# Minibinder variants against a Streptomyces DUF3558 domain-containing protein

The target was a DUF3558 domain-containing protein from Streptomyces.

Target sequence: MQGLPRGRARSAWAAAIGAALLVASVSACSSSEPEREYATPKELCGAEVSATSLEPLLPPGKKIAVKPASAVGVKRCRLEVDGKVVFSTSVEKLGADTSARDVATSAIGVDPNDAGADNGRFIYSKTGAVGRVECPKTAGADSSFWVTARVSGDADAADMRRFIKEYATAAAGSGACAEG

Starting binder sequence: MLFEDLKKMVKEAETKQTYKFQLEFVEQVKKEKKKVKNGKEYLKLKKLALQFVEVLEMKDNPYAEEVFELLMAIL

Backbone model:
Amino acid sequence: MQGLPRGRARSAWAAAIGAALLVASVSACSSSEPEREYATPKELCGAEVSATSLEPLLPPGKKIAVKPASAVGVKRCRLEVDGKVVFSTSVEKLGADTSARDVATSAIGVDPNDAGADNGRFIYSKTGAVGRVECPKTAGADSSFWVTARVSGDADAADMRRFIKEYATAAAGSGACAEG
Amino acid sequence: MLFEDLKKMVKEAETKQTYKFQLEFVEQVKKEKKKVKNGKEYLKLKKLALQFVEVLEMKDNPYAEEVFELLMAIL
């Protein structure tokens, strides 16, 4: 009856082992994600916008280009990231009796029955928006002015709503209302 | 039924990337505009024209900007 060598011998509290481990897990959280390596534009074809409003609508990538285009009664501005169109806007001069639903009918990425804001001044979705530009009364009684926005992928609808409201204000201040 | 020929051409635009086809689309828009009776029909026509341009842009077609300008000039 002699198998006692149980002597607790190893009261060796390897407690020191557990201490150093937690640090490593925290450091690993700094791993990179796809990055936006380009600077976000501060204006879209002459109309100033904040980086805060525009950045949520733009994808990661290396290079951005701003491509304006114009035609009678419309100015269009496209953003290309790495050579692909990712975002576009327009400022349009239309008839005085135009509604946001009318504009949404012709717009890309938004439909007349999508979510509304500001008593029907804006209509927006996660892919696009339209909105009325509030022009000075001297802009002409026979016209109304509108902005549109379109993202090529999906975005957050709240981000799109915030953008189109800011862009409508910026378009009014950029001289769009005075252009003939 | 409205603008059915244009709707078909928009669908074909991904595969038909020639300038000839793009000019055919511009001419068809011009033709259909003559049939437009009210502002709602006009807005639907404009949307189809812009959808065609968007397809050209997604395909990196070198004439996308010229086609946009041609279309807006006749609308």

Nothing was measured in a lab: the structures and the effect of each mutation were all computed predictions.

## Round 1: D60N

D60, in a binder loop, had no consistent contact with the target. Changing it to asparagine made the modelled interaction much stronger. N60 formed a hydrogen bond to the backbone of target G83, and losing a negative charge near target E80 may also have relieved repulsion. This variant became the parent sequence, the best so far and the base for further mutations.

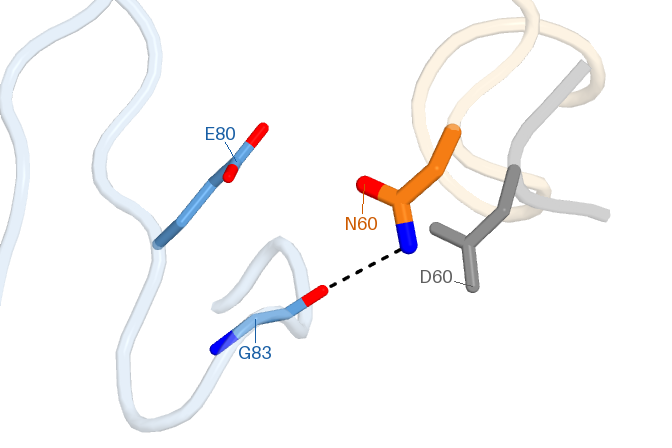
D60N near target E80 and G83, with the old side chain in gray, the new one in orange and target residues in blue. The close-ups each come from a single predicted structure, whose polar contacts are dashed; only those that persist from model to model count as bonds in the text.

## Round 2: M72E

In binder helix 4, M72 rested against target A71 and V74. The glutamate variant was predicted to bind much worse than the parent sequence and was dropped. It could not be placed reliably on the target, probably because these small nonpolar side chains offered nothing to offset the cost of burying a charge.

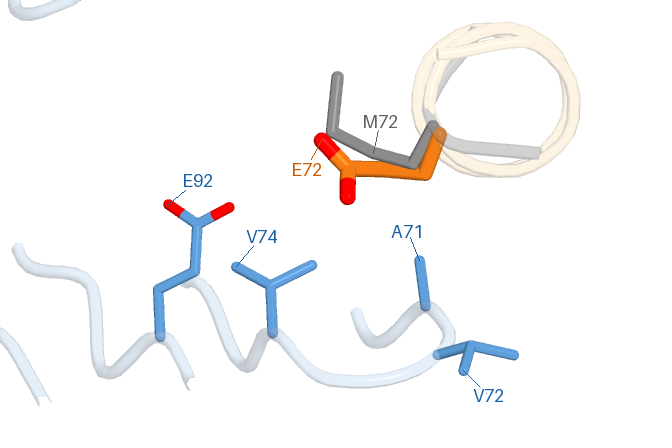
M72E overlaid on the parent sequence's pose, with target A71, V72, V74 and E92.

## Round 3: K47M

K47, in binder helix 3, lay against target S106 and formed a salt bridge with target D111. With methionine there, the modelled interaction became much weaker, so K47 stayed. No dependable binding arrangement emerged. Methionine is nearly as long as lysine but uncharged, which suggested that the pairing with D111 mattered.

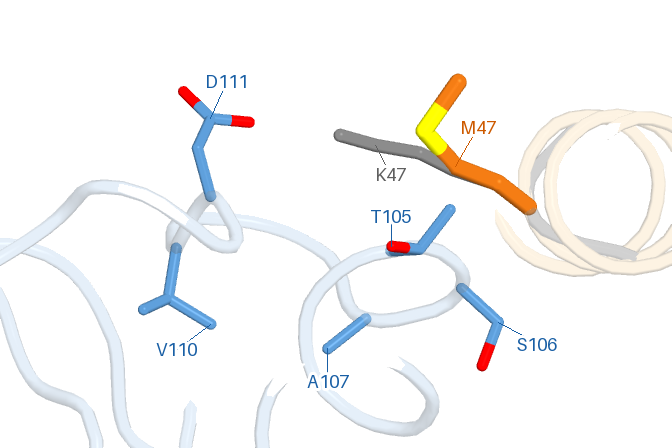
K47M overlaid on the parent sequence's pose, with target T105, S106, A107, V110 and D111.

## Round 4: L43V

Binder L43, also in helix 3, sat against D102, T105 and S106 on a target helix. Valine in its place was predicted to bind far worse and was not kept. The binder's placement became uncertain. Valine is still hydrophobic, but it may have been too short to reach this surface, and it is less suited to a helix.

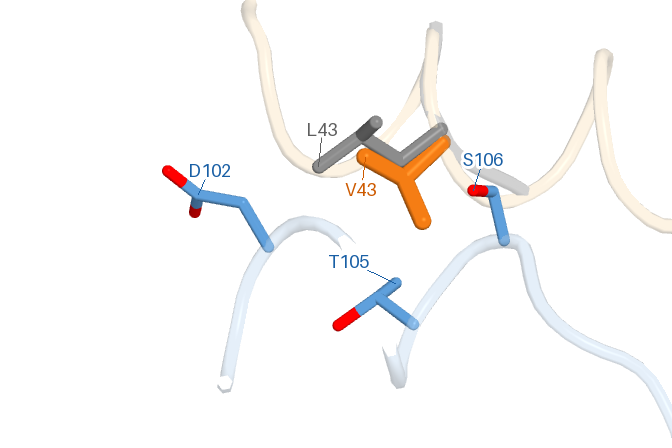
L43V overlaid on the parent sequence's pose, with target D102, T105 and S106.

## Round 5: F68E

The ring of F68, in binder helix 4, covered target strand residues A69, S70, A71, V74 and R76. Substituting glutamate weakened the modelled interaction sharply, and the parent sequence stood. The variant had no trustworthy position on the target. A carboxylate probably could not replace a broad ring on this largely uncharged patch.

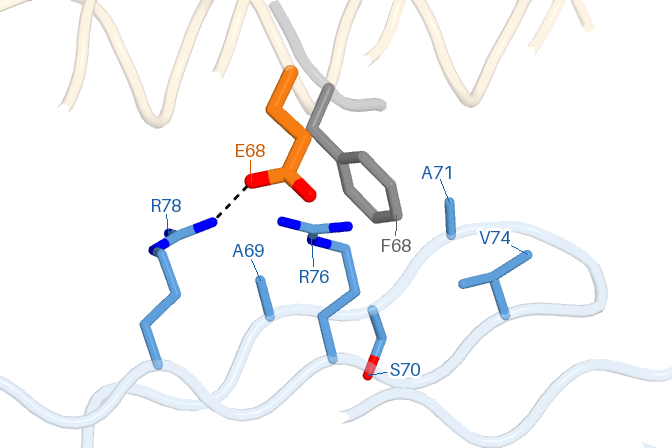
F68E with target A69, S70, A71, V74, R76 and R78.

## Round 6: M58K

M58, in binder helix 3, only grazed target V85 and S152. The lysine variant was predicted to bind worse and was set aside. K58 made no lasting target contact, and binder F68 lost its contact with target S70. Methionine may have helped seat the neighbouring interface, although its own light contacts explained little.

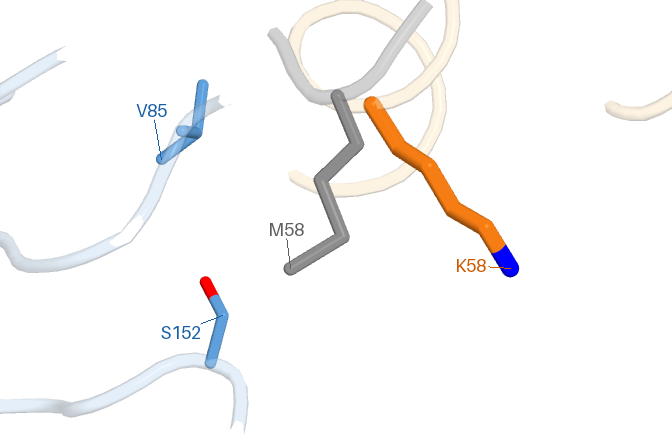
M58K beside target V85 and S152.

## Round 7: L43K

Lysine replaced binder L43, the helix 3 residue lying against target D102, T105 and S106. Predicted binding was much worse, and leucine was retained. No reliable complex was obtained, even though lysine could in principle pair with D102. Together with L43V, this pointed to a need for a nonpolar side chain of leucine's size and shape.

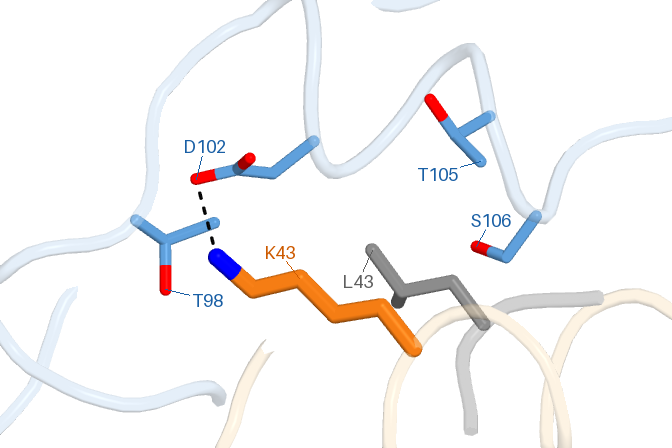
L43K with target T98, D102, T105 and S106.

## Round 8: K40L

K40, in binder helix 3, had no regular partner on the target. With leucine at this position the binder was predicted to bind better, and K40L joined D60N in the parent sequence. L40 merely brushed target T105. So light a contact hardly explained the gain, and removing the lysine may have mattered more.

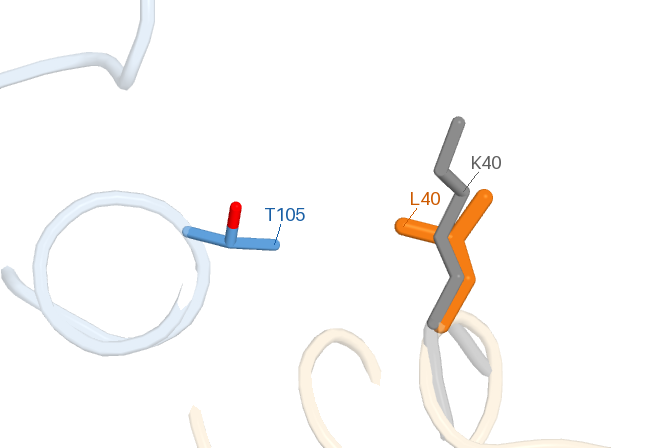
K40L near target T105.

## Round 9: E57W

Binder E57, in helix 3, formed salt bridges with target R76 and R78 and also lay against R78. Tryptophan made the modelled interaction far weaker and was rejected. W57 leaned on both arginines, but the binder shifted: its E54 picked up a salt bridge with target R76, and its E65 left target A69. The bulky neutral ring apparently could not make up for the lost charge pairing.

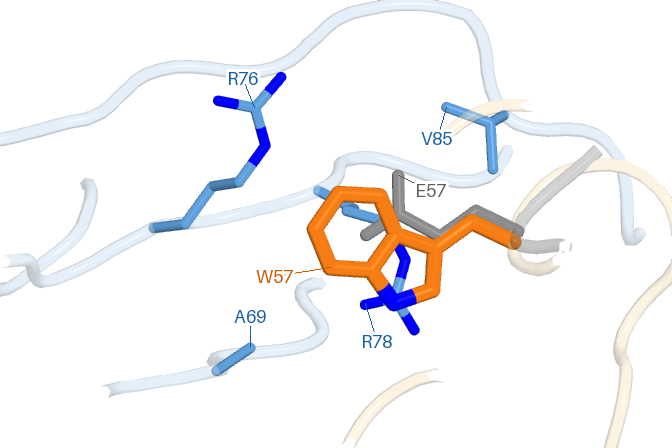
E57W with target A69, R76, R78 and V85.

## Round 10: F68D

Aspartate replaced binder F68, which had spanned target A69, S70, A71, V74 and R76 from helix 4. This variant was predicted to bind much worse, leaving the parent sequence unchanged. D68 held no stable target contact, and the binder moved. Its E54 gained packing against target R150, while its L43 and E65 lost target T105 and A69, respectively. Aspartate was probably both too short and too polar for this patch.

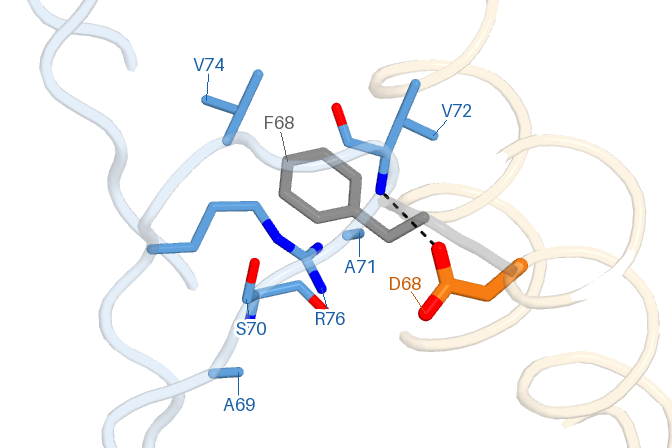
F68D with target A69, S70, A71, V72, V74 and R76.

## Round 11: G39K

G39, in binder helix 3, made no persistent contact with the target. The modelled interaction got stronger when it became lysine, and G39K was added to the parent sequence. K39 lay against target D102 and formed a salt bridge with it. Nearby, binder L43 traded its packing against target S106 for a backbone hydrogen bond to that residue. The new charge pair was a likely cause of the gain, and replacing flexible glycine may also have steadied the helix.

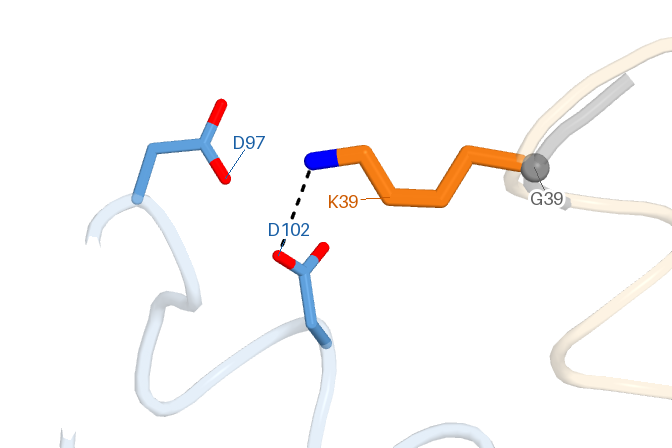
G39K near target D97 and D102.

## Round 12: L40E

Binder L40, in light contact with target T105 from helix 3, was changed to glutamate. Predicted binding stayed about the same, and the parent sequence kept leucine. E40 had no consistent target contact. Its tolerance supported the idea that the gain in round 8 came from losing lysine more than from hydrophobic packing.

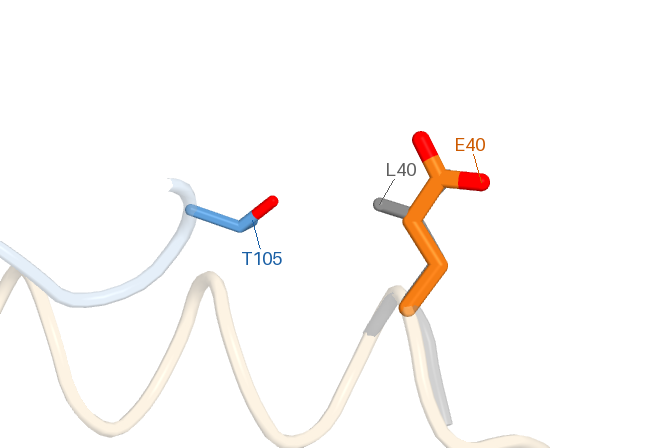
L40E near target T105.

## Round 13: N60T

By this stage, binder loop residue N60 only skimmed target E80 and G83. Threonine left the modelled interaction essentially unchanged and was not carried forward. T60 lightly touched G83, and binder F68 lost its contact with target S70. Since both neutral residues served, the benefit in round 1 probably owed more to removing aspartate's charge than to a particular hydrogen bond.

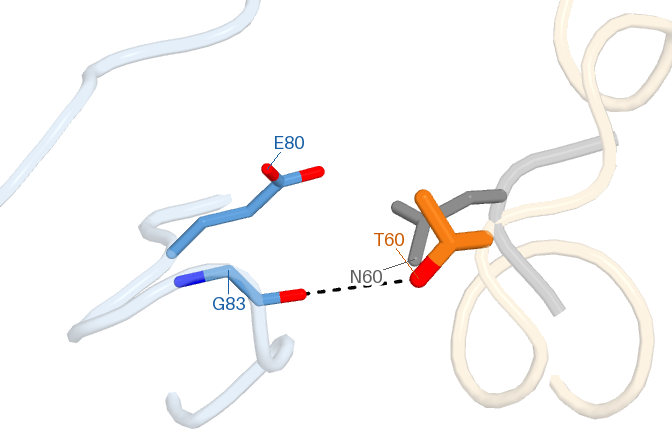
N60T beside target E80 and G83.

## Round 14: L50M

L50, in binder helix 3, made marginal contact with target S106 and I108. The methionine variant was predicted to bind about as well as the parent sequence, which was kept. M50 reached target R76 without evident benefit, suggesting that either hydrophobic side chain could fill this space.

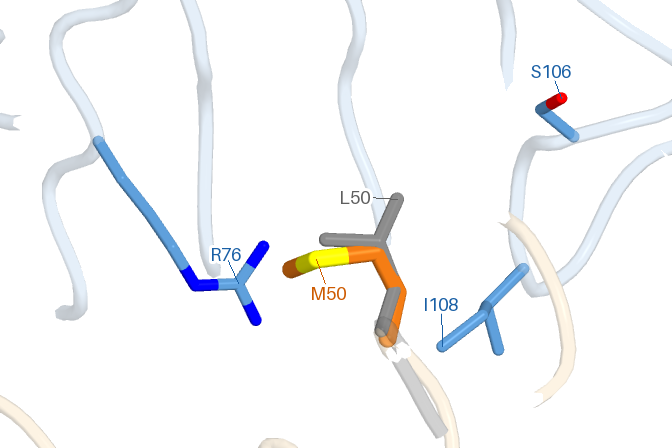
L50M with target R76, S106 and I108.

## Round 15: F68E

Glutamate was tried again at binder F68, now in a parent sequence that also carried K40L and G39K. The helix 4 ring still covered target A69, S70, A71, V74 and R76. The mutation weakened the modelled interaction, and F68 remained.

This time the binder could be placed, with E68 touching target A71 and R76 and forming a salt bridge with R76. Binder E69 gained contact with target A71, but binder E57 lost its own bridge to R76. The new charge pair thus seemed to displace an existing one while giving up much of the ring's coverage. The penalty was smaller than in round 5, perhaps because the two intervening mutations helped hold the binder in place.

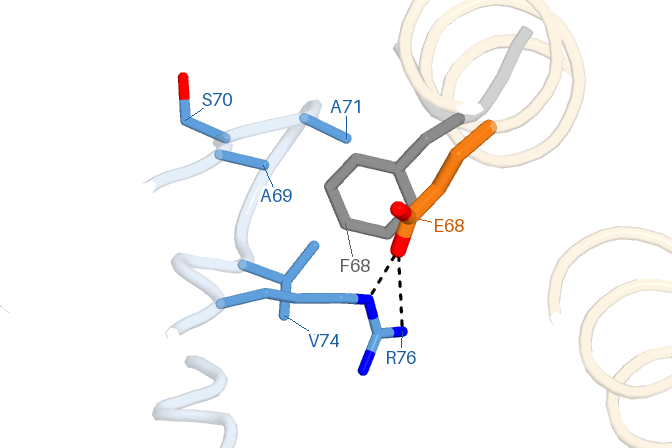
F68E with target A69, S70, A71, V74 and R76.

## The best design: G39K, K40L and D60N

The top-ranked design carried G39K, K40L and D60N. It was predicted to bind far better than the starting sequence, and its interface was modelled with confidence.

Final binder sequence: MLFEDLKKMVKEAETKQTYKFQLEFVEQVKKEKKKVKNKLEYLKLKKLALQFVEVLEMKNNPYAEEVFELLMAIL

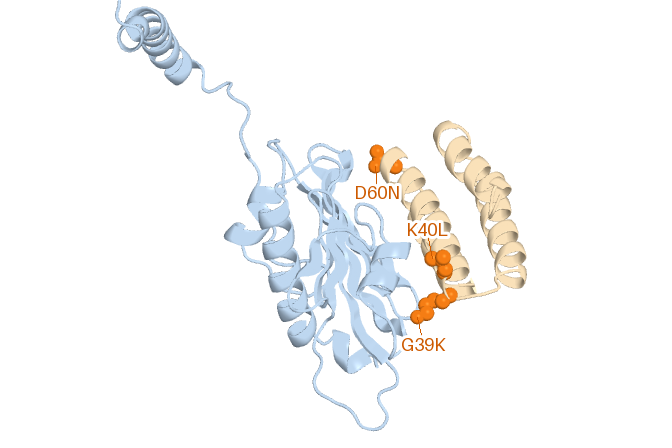
The whole final complex, with the target in pale blue, the binder in pale orange and the side chains from G39K, K40L and D60N as orange spheres.

## What this target wants from a binder

The predictions favored an interface carried by binder helices 3 and 4, with two areas of nonpolar packing. Aromatic F68 and hydrophobic M72 covered the target strand surface around A71 and V74, while L43 fitted against the target helix at D102 and T105.

Complementary charges surrounded these areas. Lysine was favored at binder positions 39 and 47, facing target D102 and D111, and glutamate at position 57, facing target R76 and R78. Binder K46 and E54 also paired with target E92 and R150, and binder Q51 and E65 touched target I108 and A69, but none of these four was mutated.

Where contact was light, the predictions favored neutral asparagine or threonine at binder position 60 and methionine at 58. They accepted leucine or glutamate at 40, and leucine or methionine at 50. They argued against acidic residues at 60, 68 and 72, lysine at 40, 43 and 58, the shorter valine at 43, and exchanging the charges at 47 and 57 for hydrophobic side chains.